Our target is a bacterial protein containing an Immunity protein 63 domain, and our binder is a nanobody. The structures and binding effects we discuss all come from computation, and none has been observed in an experiment.

The target sequence, which may be just one domain: MARKIDAPIEFLPAIGRSPYDAEPHVEIRNGELFYVVVERGKEIRRDKAVDLDDLLYLIFKTITFDMACRYLIRLGTDSTDQRSIIFSKQEELLGILNEEWKLLVQVEHAEV

The starting nanobody: EVQLVESGGGLVQAGGSLRLSCVASGIYYHFFLLAWYRQPPGNERDWVATIFGFLSGYADSVKGRFTVSRDNAKNTLYLQMNSLEPEDTATYYCWDIIAGIWGQGTLVTVSS

Structure prediction before any mutation:
């Protein structure tokens, strides 16, 4: 999946570091799956995944968000609507991986 | 919720330098994706710079003169402005791109 969108390996949980100095990893507790993000030694996000597909969605949602932000920086645009650029790019990247994931993240973006 | 407070504005002669500060509080996730905008008198807000983790991007009009940086220990975003020109006169704002939250602004006046 990461190769379809050329995701950097260091973005994968429990393997590397994100470019925004966060340390994502996966935990299994009492048979439950969690996606956990730690920043500067402090847990800032904990999402329970209901199954493996949901865990993968959480992982690639974070990866594609990072990629969309990198895209914005490289674009060098003087646009005043940088959020829309980030959201559209993330939706595009997730759609390459899984069309249902694209639809899920579009719902989340509309709620912001 | 993120709260943003800018400081460091003032009056400076052309060719001078200033360093602006933006103290961010609240949820850590948004601290990694912040931007500087400026509003010249009587004009719309223009993008100046964006920081995402260790990456940064700049508007063409400020490249080479302005540098954005971050102090994670102080939750502070900086804008170092060098070789200032009268055209840089504006109210400078810190902006949380995802939350859509602006600071109060800090006025920079560059005299010829």
């Amino acid at each position: 999946m990461a190769r379809k969108i050329d995701a950097p390996i260091e973005f994968l949980p429990a393997i590397g570091r994100s470019p925004y100095d966060a340390e994502p990893h996966v935990e299994i507790r009492n048979g439950e799956l969690f996606y956990v993000v730690v920043e500067r030694g402090k847990e800032i996000r904990r999402d329970k995944a209901v199954d493996l597909d949901d865990l993968l969605y959480l992982i690639f949602k974070t990866i594609t968000f990072d990629m969309a932000c990198r895209y914005l920086i490289r674009l060098g645009t003087d646009s005043t609507d940088q959020r829309s650029i980030i959201f559209s790019k993330q939706e595009e990247l997730l759609g390459i991986l899984n069309e249902e994931w694209k639809l899920l993240v579009q719902v989340e973006h509309a709620e912001v | 919720e993120v709260q943003l407070v800018e400081s460091g504005g003032g009056l400076v002669q052309a060719g001078g330098s200033l360093r602006l500060s933006c103290v961010a509080s609240g949820i850590y996730y948004h601290f990694f994706l912040l931007a500087w905008y400026r509003q010249p008198p009587g004009n719309e807000r223009d993008w100046v710079a964006t920081i995402f983790g260790f990456l940064s991007g700049y508007a063409d009009s400020v490249k080479g003169r302005f540098t954005v940086s971050r102090d994670n220990a102080k939750n502070t975003l900086y804008l170092q402005m060098n070789s200032l020109e009268p055209e840089d006169t504006a109210t400078y704002y810190c902006w949380d791109i995802i939350a859509g939250i602006w600071g109060q602004g800090t006025l920079v006046t560059v005299s010829s």

We number sequentially along each chain, without an antibody numbering scheme. The nanobody sits against a largely helical face of the target. From CDR2, Phe52 lies against the target's Pro19, Tyr20, Asp66 and Cys69, Leu55 covers Arg70 and Ile73, and Thr50 hydrogen-bonds to Gln82. From CDR3, Ile97 and Ile98 meet Gln82, Arg83, Phe65 and Phe87. CDR1 reaches Cys69 through Leu33, and the framework's Trp47 rests on a target loop. Each mutant is built on the best design so far and compared with it.

## Mutant 1: positions 53 and 57

We begin with Gly53Arg and Gly57Ser, and predicted binding is improved. Gly53 only grazes the target's Pro19 and Tyr20, whereas arginine forms a salt bridge with Asp66. Ser57 turns a faint contact with the target's Ile73 into packing. Both put a side chain where there was none, and either could contribute. We carry both forward.

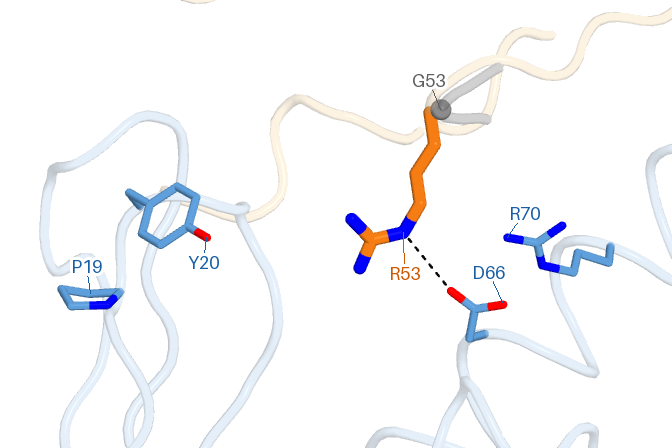
Gly53Arg, with the old residue in gray, the new in orange, and the target's Pro19, Tyr20, Asp66 and Arg70 in blue. Dashes in these pictures mark polar contacts in a single prediction; the text goes by what most predictions agree on, which may be fewer bonds.

## Mutant 2: positions 33 and 52

Leu33Phe with Phe52Leu gives a large predicted loss. Leu33 was resting on the target's Cys69, and Phe52 lay along the helix from Asp66 to Ile73. The mutant has no reliable pose, so we can only guess that a ring crowds position 33, or that leucine covers too little at 52.

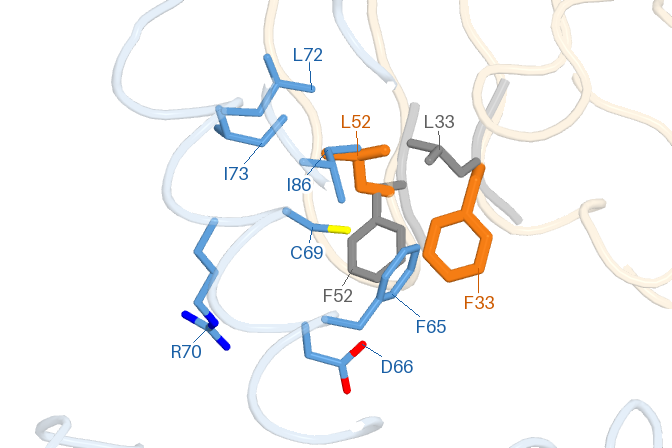
Phe52Leu and Leu33Phe near the target's Asp66, Cys69, Arg70 and Ile73.

## Mutant 3: positions 33 and 57

With Leu33Met and Ser57Asp, predicted affinity falls sharply. Met33 keeps the target's Cys69 and adds Asp66, while Asp57 trades packing on Ile73 for salt bridges with Arg70 and Arg74. But the pose shifts, and the binder's Trp47 loses the target's Gly76 and Thr77. The new charge pairs may come at the cost of the wider fit.

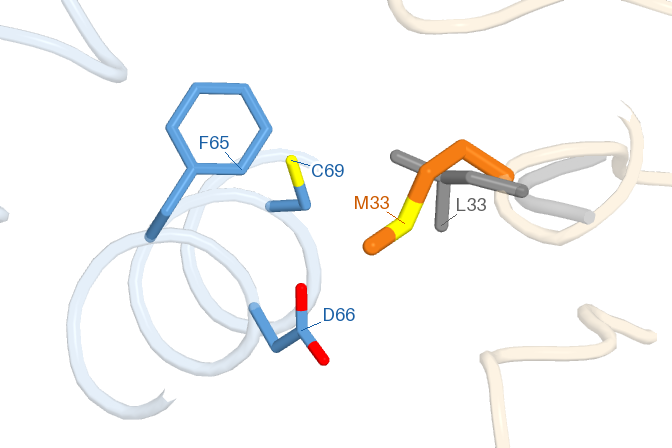
Leu33Met by the target's Phe65, Asp66 and Cys69, with the old binder laid onto the new pose.

## Mutant 4: positions 29, 52, 56 and 98

Tyr29Ala, Phe52Tyr, Ser56Thr and Ile98Met leave predicted binding essentially unchanged. Tyr52 keeps the ring's packing and adds a hydrogen bond to the target's Asp66. Ala29 still meets Ile44, Thr56 remains marginal, and Met98 exchanges Ile86 for packing on Arg83. The binder's Leu33 loses Cys69, so gains and losses may cancel. We keep none of these mutations.

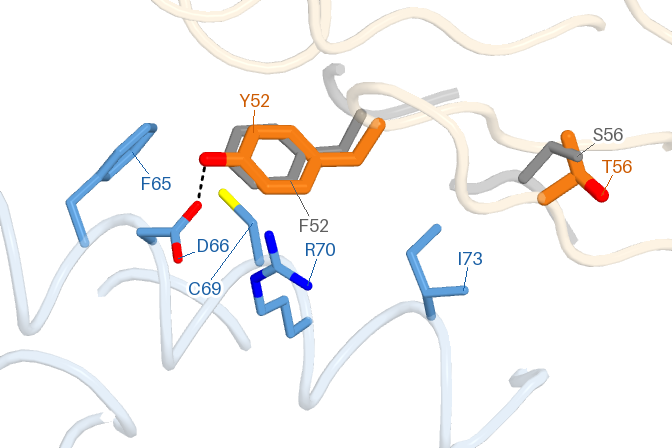
Phe52Tyr and Ser56Thr with the target's Asp66, Cys69, Arg70 and Ile73.

## Mutant 5: positions 50, 51, 52 and 97

The combination of Thr50Ile, Ile51Val, Phe52Trp and Ile97Leu is predicted to weaken binding greatly. Trp52 holds the old contacts and reaches the target's Phe11, and Val51 stays peripheral. Ile50, lacking a hydroxyl, loses the hydrogen bond to Gln82 and moves from Ile73 to Leu72. Leu97 lets go of Arg83. Those losses, or the bulk of tryptophan, could be responsible.

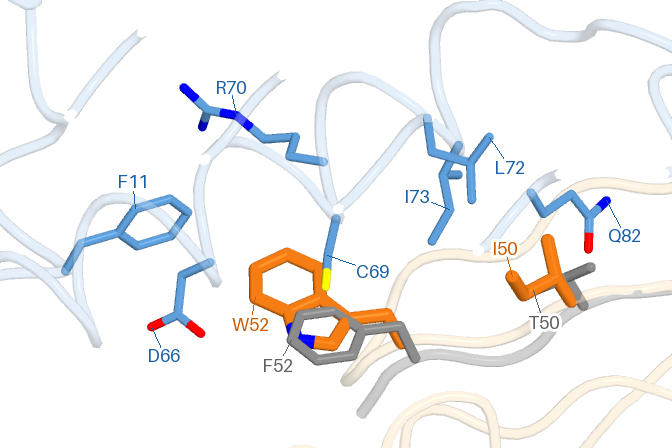
Phe52Trp and Thr50Ile among the target's Phe11, Asp66, Leu72, Ile73 and Gln82.

## Mutant 6: positions 29 and 52

Next come Tyr29Arg and Phe52Val, and predicted binding is heavily reduced. No dependable pose emerges. Tyr29 had met the target's Ile44, but alanine was tolerated there in mutant 4. That points suspicion at valine, probably too short to span the helix as Phe52 does, although the new charge could also hurt.

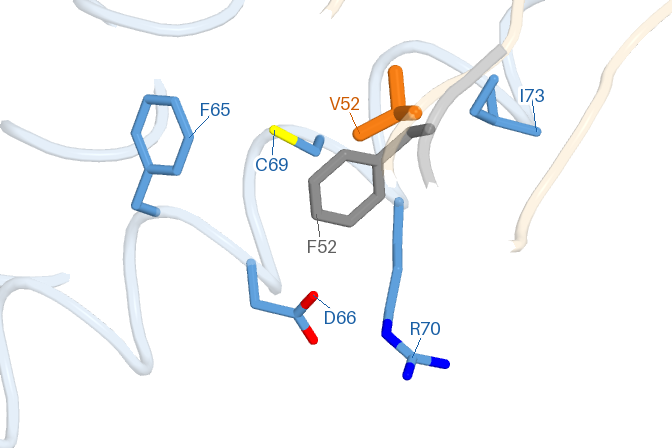
Phe52Val beside the target's Asp66, Cys69, Arg70 and Ile73.

## Mutant 7: positions 33 and 98

Leu33Glu and Ile98Arg bring a steep predicted loss, with the binder's placement uncertain. Leu33 was against the target's Cys69, and Ile98 against Phe65, Ile86 and Phe87. Burying charges on such nonpolar surfaces is likely to be costly, and Arg98 would also sit near the target's Arg83.

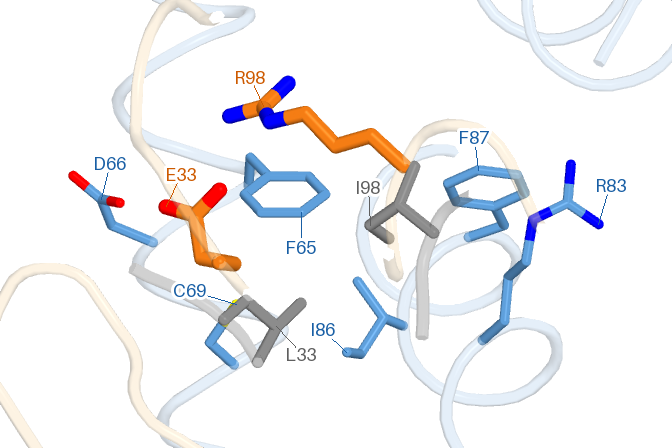
Ile98Arg and Leu33Glu with the target's Phe65, Cys69, Arg83, Ile86 and Phe87.

## Mutant 8: positions 32 and 56

After Phe32Leu and Ser56Thr, predicted affinity holds about level. Phe32 was touching the target's Phe65, and leucine finds no lasting partner. Threonine, like serine, only brushes Ile73. The binder's Tyr29 also comes off Ile44, which suggests these CDR1 contacts are dispensable.

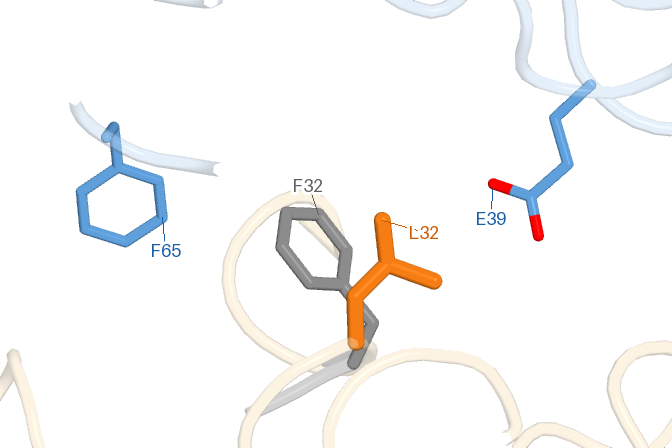
Phe32Leu near the target's Glu39 and Phe65.

## Mutant 9: positions 57 and 97

Ser57Gly and Ile97Leu are predicted to weaken binding. Returning to glycine removes most of the contact with the target's Ile73, and the binder's Thr50 loses that residue too. Leu97 again keeps Gln82 but drops Arg83, perhaps because it branches farther from the backbone than isoleucine. Leu33 picks up Ile86, apparently without making up the difference.

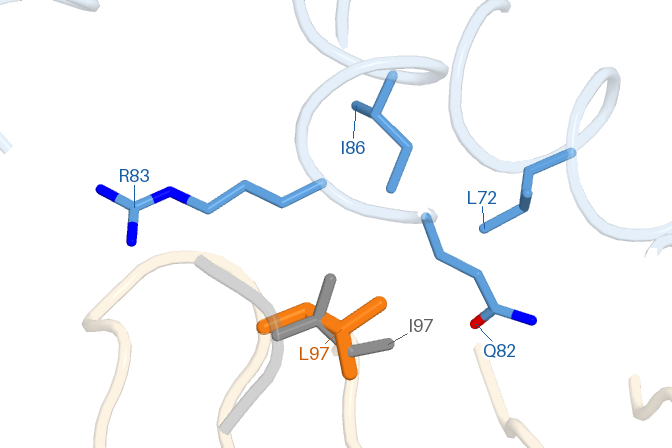
Ile97Leu with the target's Leu72, Gln82, Arg83 and Ile86.

## Mutant 10: positions 33 and 52

For Leu33Arg with Phe52Ala, predicted binding is far weaker. There is no trustworthy pose to inspect. Still, both original residues meet the target's Cys69, and removing the ring while putting a charge beside it plausibly ruins that patch.

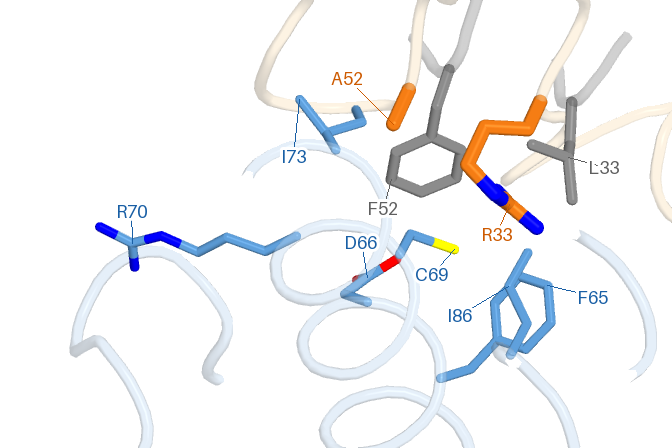
Phe52Ala and Leu33Arg around the target's Asp66, Cys69 and Ile73.

## Mutant 11: positions 32, 52, 97 and 98

Phe32Pro, Phe52Tyr, Ile97Val and Ile98Met make little difference to predicted binding. Pro32 gives up the target's Phe65, while Tyr52 again hydrogen-bonds to Asp66. Val97, branched like isoleucine, retains Gln82 and Arg83, and Met98 adds packing on Arg83. The binder's Leu33 moves from Cys69 to Leu72 and Ile86. The set is tolerated, but we leave it behind.

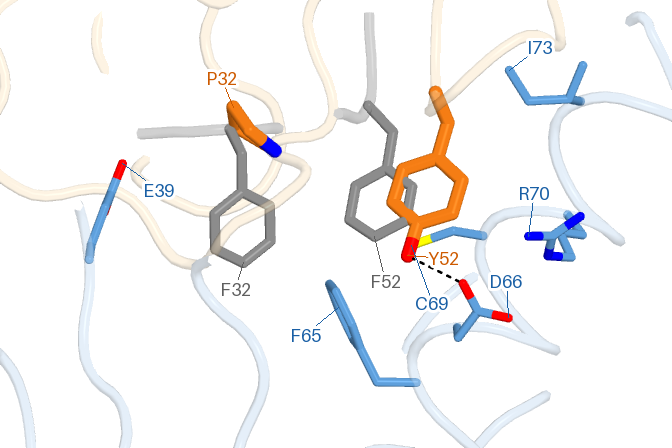
Phe52Tyr and Phe32Pro with the target's Glu39, Phe65, Asp66 and Cys69.

## Mutant 12: positions 29 and 52

Tyr29Asp with Phe52Tyr gives a predicted gain. Asp29 gives up packing on the target's Ile44 and only skims it and Arg45. Tyr52 covers the same stretch of helix as phenylalanine, with its hydroxyl bonded to Asp66. That bond is an appealing explanation, but mutants 4 and 11 had it without a net benefit, so the accompanying mutations seem to matter. This pair joins the best design so far.

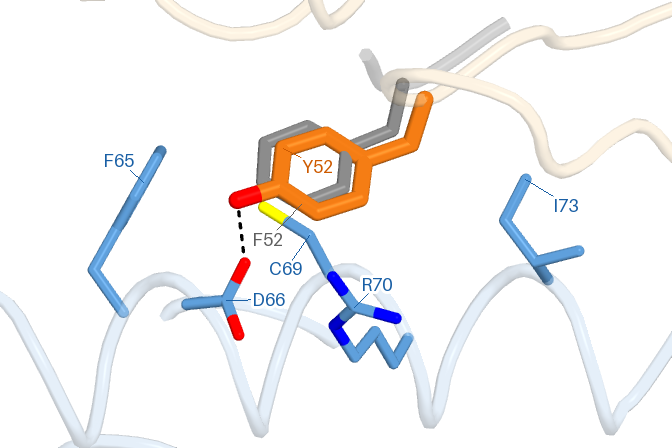
Phe52Tyr against the target's Asp66, Cys69, Arg70 and Ile73.

## Mutant 13: positions 50, 52, 97 and 100

Predicted affinity drops a long way with Thr50Lys, Tyr52Asp, Ile97Thr and Gly100Val. Asp52 loses the target's Asp66 and Arg70, and an acid is a poor match for Asp66. Lys50 swaps the hydrogen bond to Gln82 for one to the Thr77 backbone. Thr97 loses Arg83, while Val100 gains it. The pose also shifts, pulling the binder's Trp47 off Gly76 and Thr77, so we cannot single out a cause.

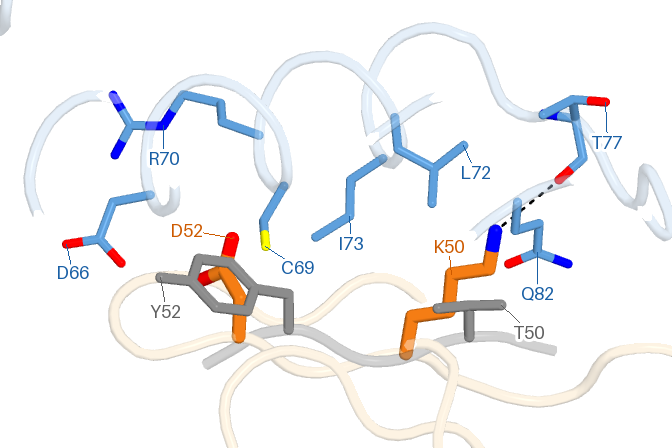
Tyr52Asp and Thr50Lys among the target's Asp66, Cys69, Ile73, Thr77 and Gln82.

## Mutant 14: positions 29 and 56

Asp29Ser and Ser56Thr have no clear effect on predicted binding. Ser29 stays at the fringe of the target's Ile44, and Thr56 at the fringe of Ile73. The negative charge at 29 therefore looks unnecessary, though Asp29 stays in our design.

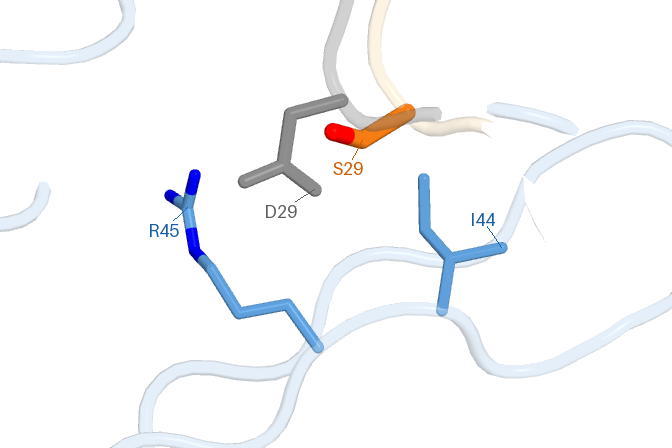
Asp29Ser near the target's Ile44 and Arg45.

## Mutant 15: positions 27 and 55

With Ile27Trp and Leu55Ile, predicted binding is about the same. Trp27 reaches the target's Lys42, where isoleucine had no stable contact, and Ile55 covers Arg70 and Ile73 as leucine did. The binder's Ile98 loses Ile86. Extra contact at the rim brings no evident net reward.

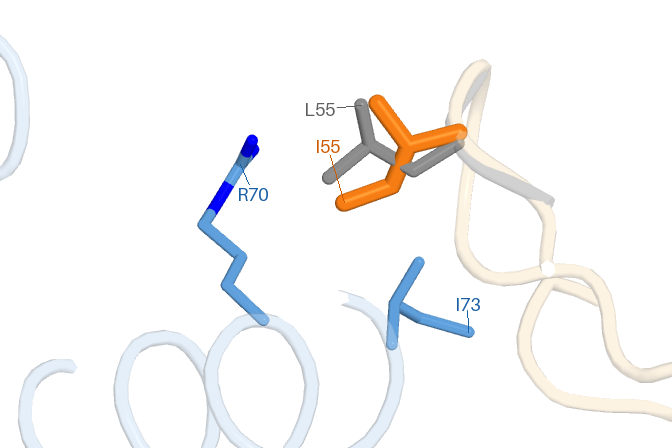
Leu55Ile with the target's Arg70 and Ile73.

## Mutant 16: positions 29, 52, 55 and 58

Asp29Glu, Tyr52Glu, Leu55Asn and Tyr58Met produce a major predicted loss. Glu29 gains a salt bridge with the target's Arg45, but Glu52 loses Asp66 and Arg70, and Asn55 hardly reaches Arg70 or Ile73. Met58 gives up a faint contact with Gly76. A peripheral charge pair seems unable to replace packing on the central helix.

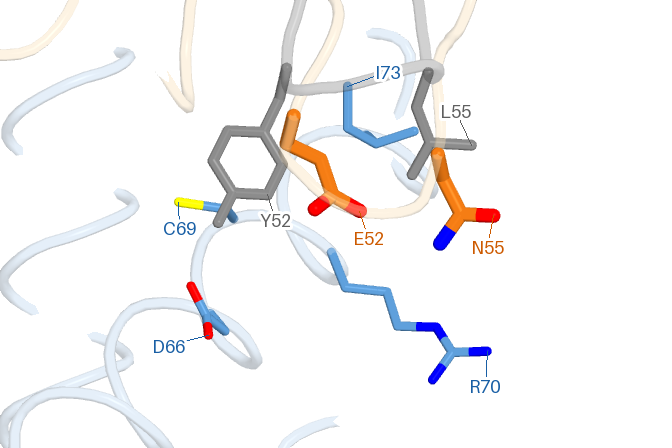
Tyr52Glu and Leu55Asn along the target's Asp66, Cys69, Arg70 and Ile73.

## Mutant 17: positions 32, 97, 98 and 100

Phe32Ile, Ile97Val, Ile98Met and Gly100Gln are predicted to strengthen binding. Phe32, by now against the target's Glu39, gives way to an isoleucine that just grazes Phe65. Val97 keeps Gln82 and Arg83. Met98 loses Ile86 but retains Phe65, Phe87 and its backbone hydrogen bond to Arg83, and both it and Gln100 now pack against that arginine. The binder's Leu33 gains Leu72 and Ile86.

Fuller packing around Arg83 may help, but Val97 and Met98 were also in the neutral mutant 11, so the credit belongs to the combination. We carry all four forward.

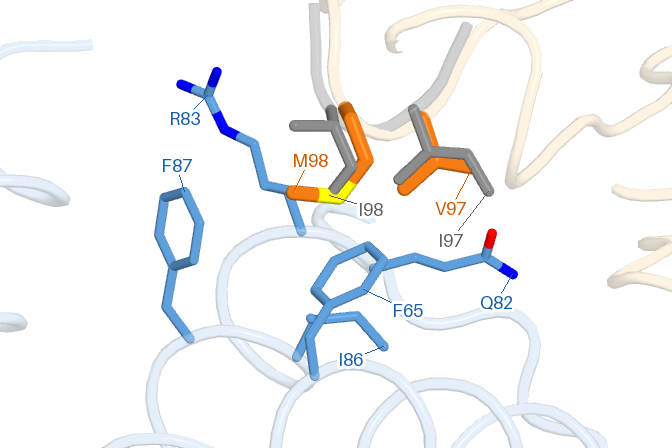
Ile98Met and Ile97Val with the target's Phe65, Gln82, Arg83, Ile86 and Phe87.

## Mutant 18: positions 28 and 55

Tyr28Ile and Leu55Arg leave predicted affinity roughly where it was. Neither residue at 28 holds a steady contact. Arg55 keeps the packing on the target's Arg70 and Ile73, presumably through its hydrocarbon stem. It brings a positive charge near Arg70, but the binder's Arg53 is no longer close to that residue, which may offset the repulsion.

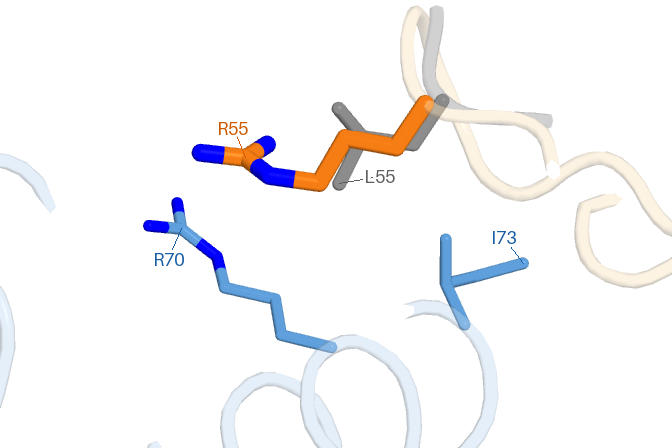
Leu55Arg beside the target's Arg70 and Ile73.

## Mutant 19: positions 28 and 56

Under Tyr28Asn and Ser56Leu, predicted binding is effectively unchanged. Position 28 remains off the target, and even leucine at 56 makes only glancing contact with Ile73. Neither appears well placed to contribute.

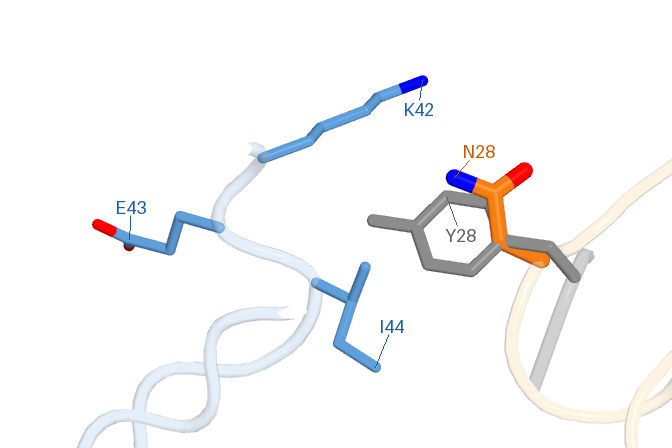
Tyr28Asn near the target's Lys42, Glu43 and Ile44.

## The design and its target

The best design overall is mutant 17, carrying Tyr29Asp, Phe32Ile, Phe52Tyr, Gly53Arg, Gly57Ser, Ile97Val, Ile98Met and Gly100Gln. Its predicted binding is far better than the starting design's, and the modelled interface is moderately confident.

Its sequence: EVQLVESGGGLVQAGGSLRLSCVASGIYDHFILLAWYRQPPGNERDWVATIYRFLSSYADSVKGRFTVSRDNAKNTLYLQMNSLEPEDTATYYCWDVMAQIWGQGTLVTVSS

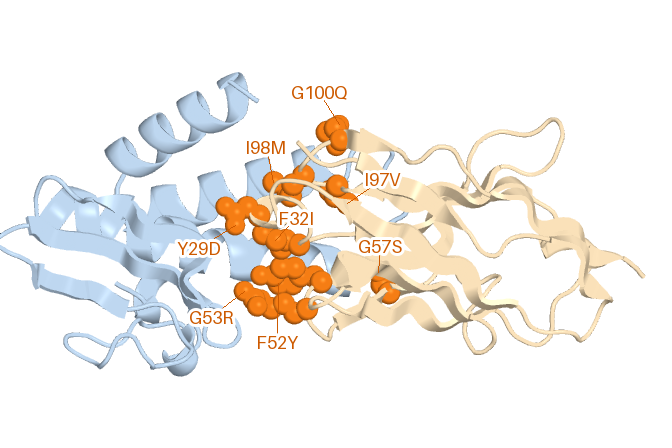
The final complex, with the target in pale blue, the binder in pale orange, and side chains that differ from the start as orange spheres.

So what does this target want? Remembering that mutations always came in groups, the predictions favor covering two helical patches. Along the target's Asp66 to Ile73, they favor tyrosine or phenylalanine at binder position 52, arginine at 53 to pair with Asp66, serine at 57 against Ile73, and enough hydrocarbon at 55 to cover Arg70 and Ile73. Around the target's Gln82, Arg83, Phe65 and Phe87, they favor threonine's hydroxyl at 50, valine or isoleucine at 97, and methionine or isoleucine at 98, with glutamine at 100 in the best combination. Leu33 sits between these patches, and Trp47 rests on the connecting loop. Positions 28, 29, 32 and 56 tolerate a range of side chains.

The predictions argue against small, aliphatic or acidic residues at 52, against replacing Leu33 or Thr50, and against charge on the nonpolar patch that 98 covers. They also give no reason to chase new salt bridges at the expense of that central packing.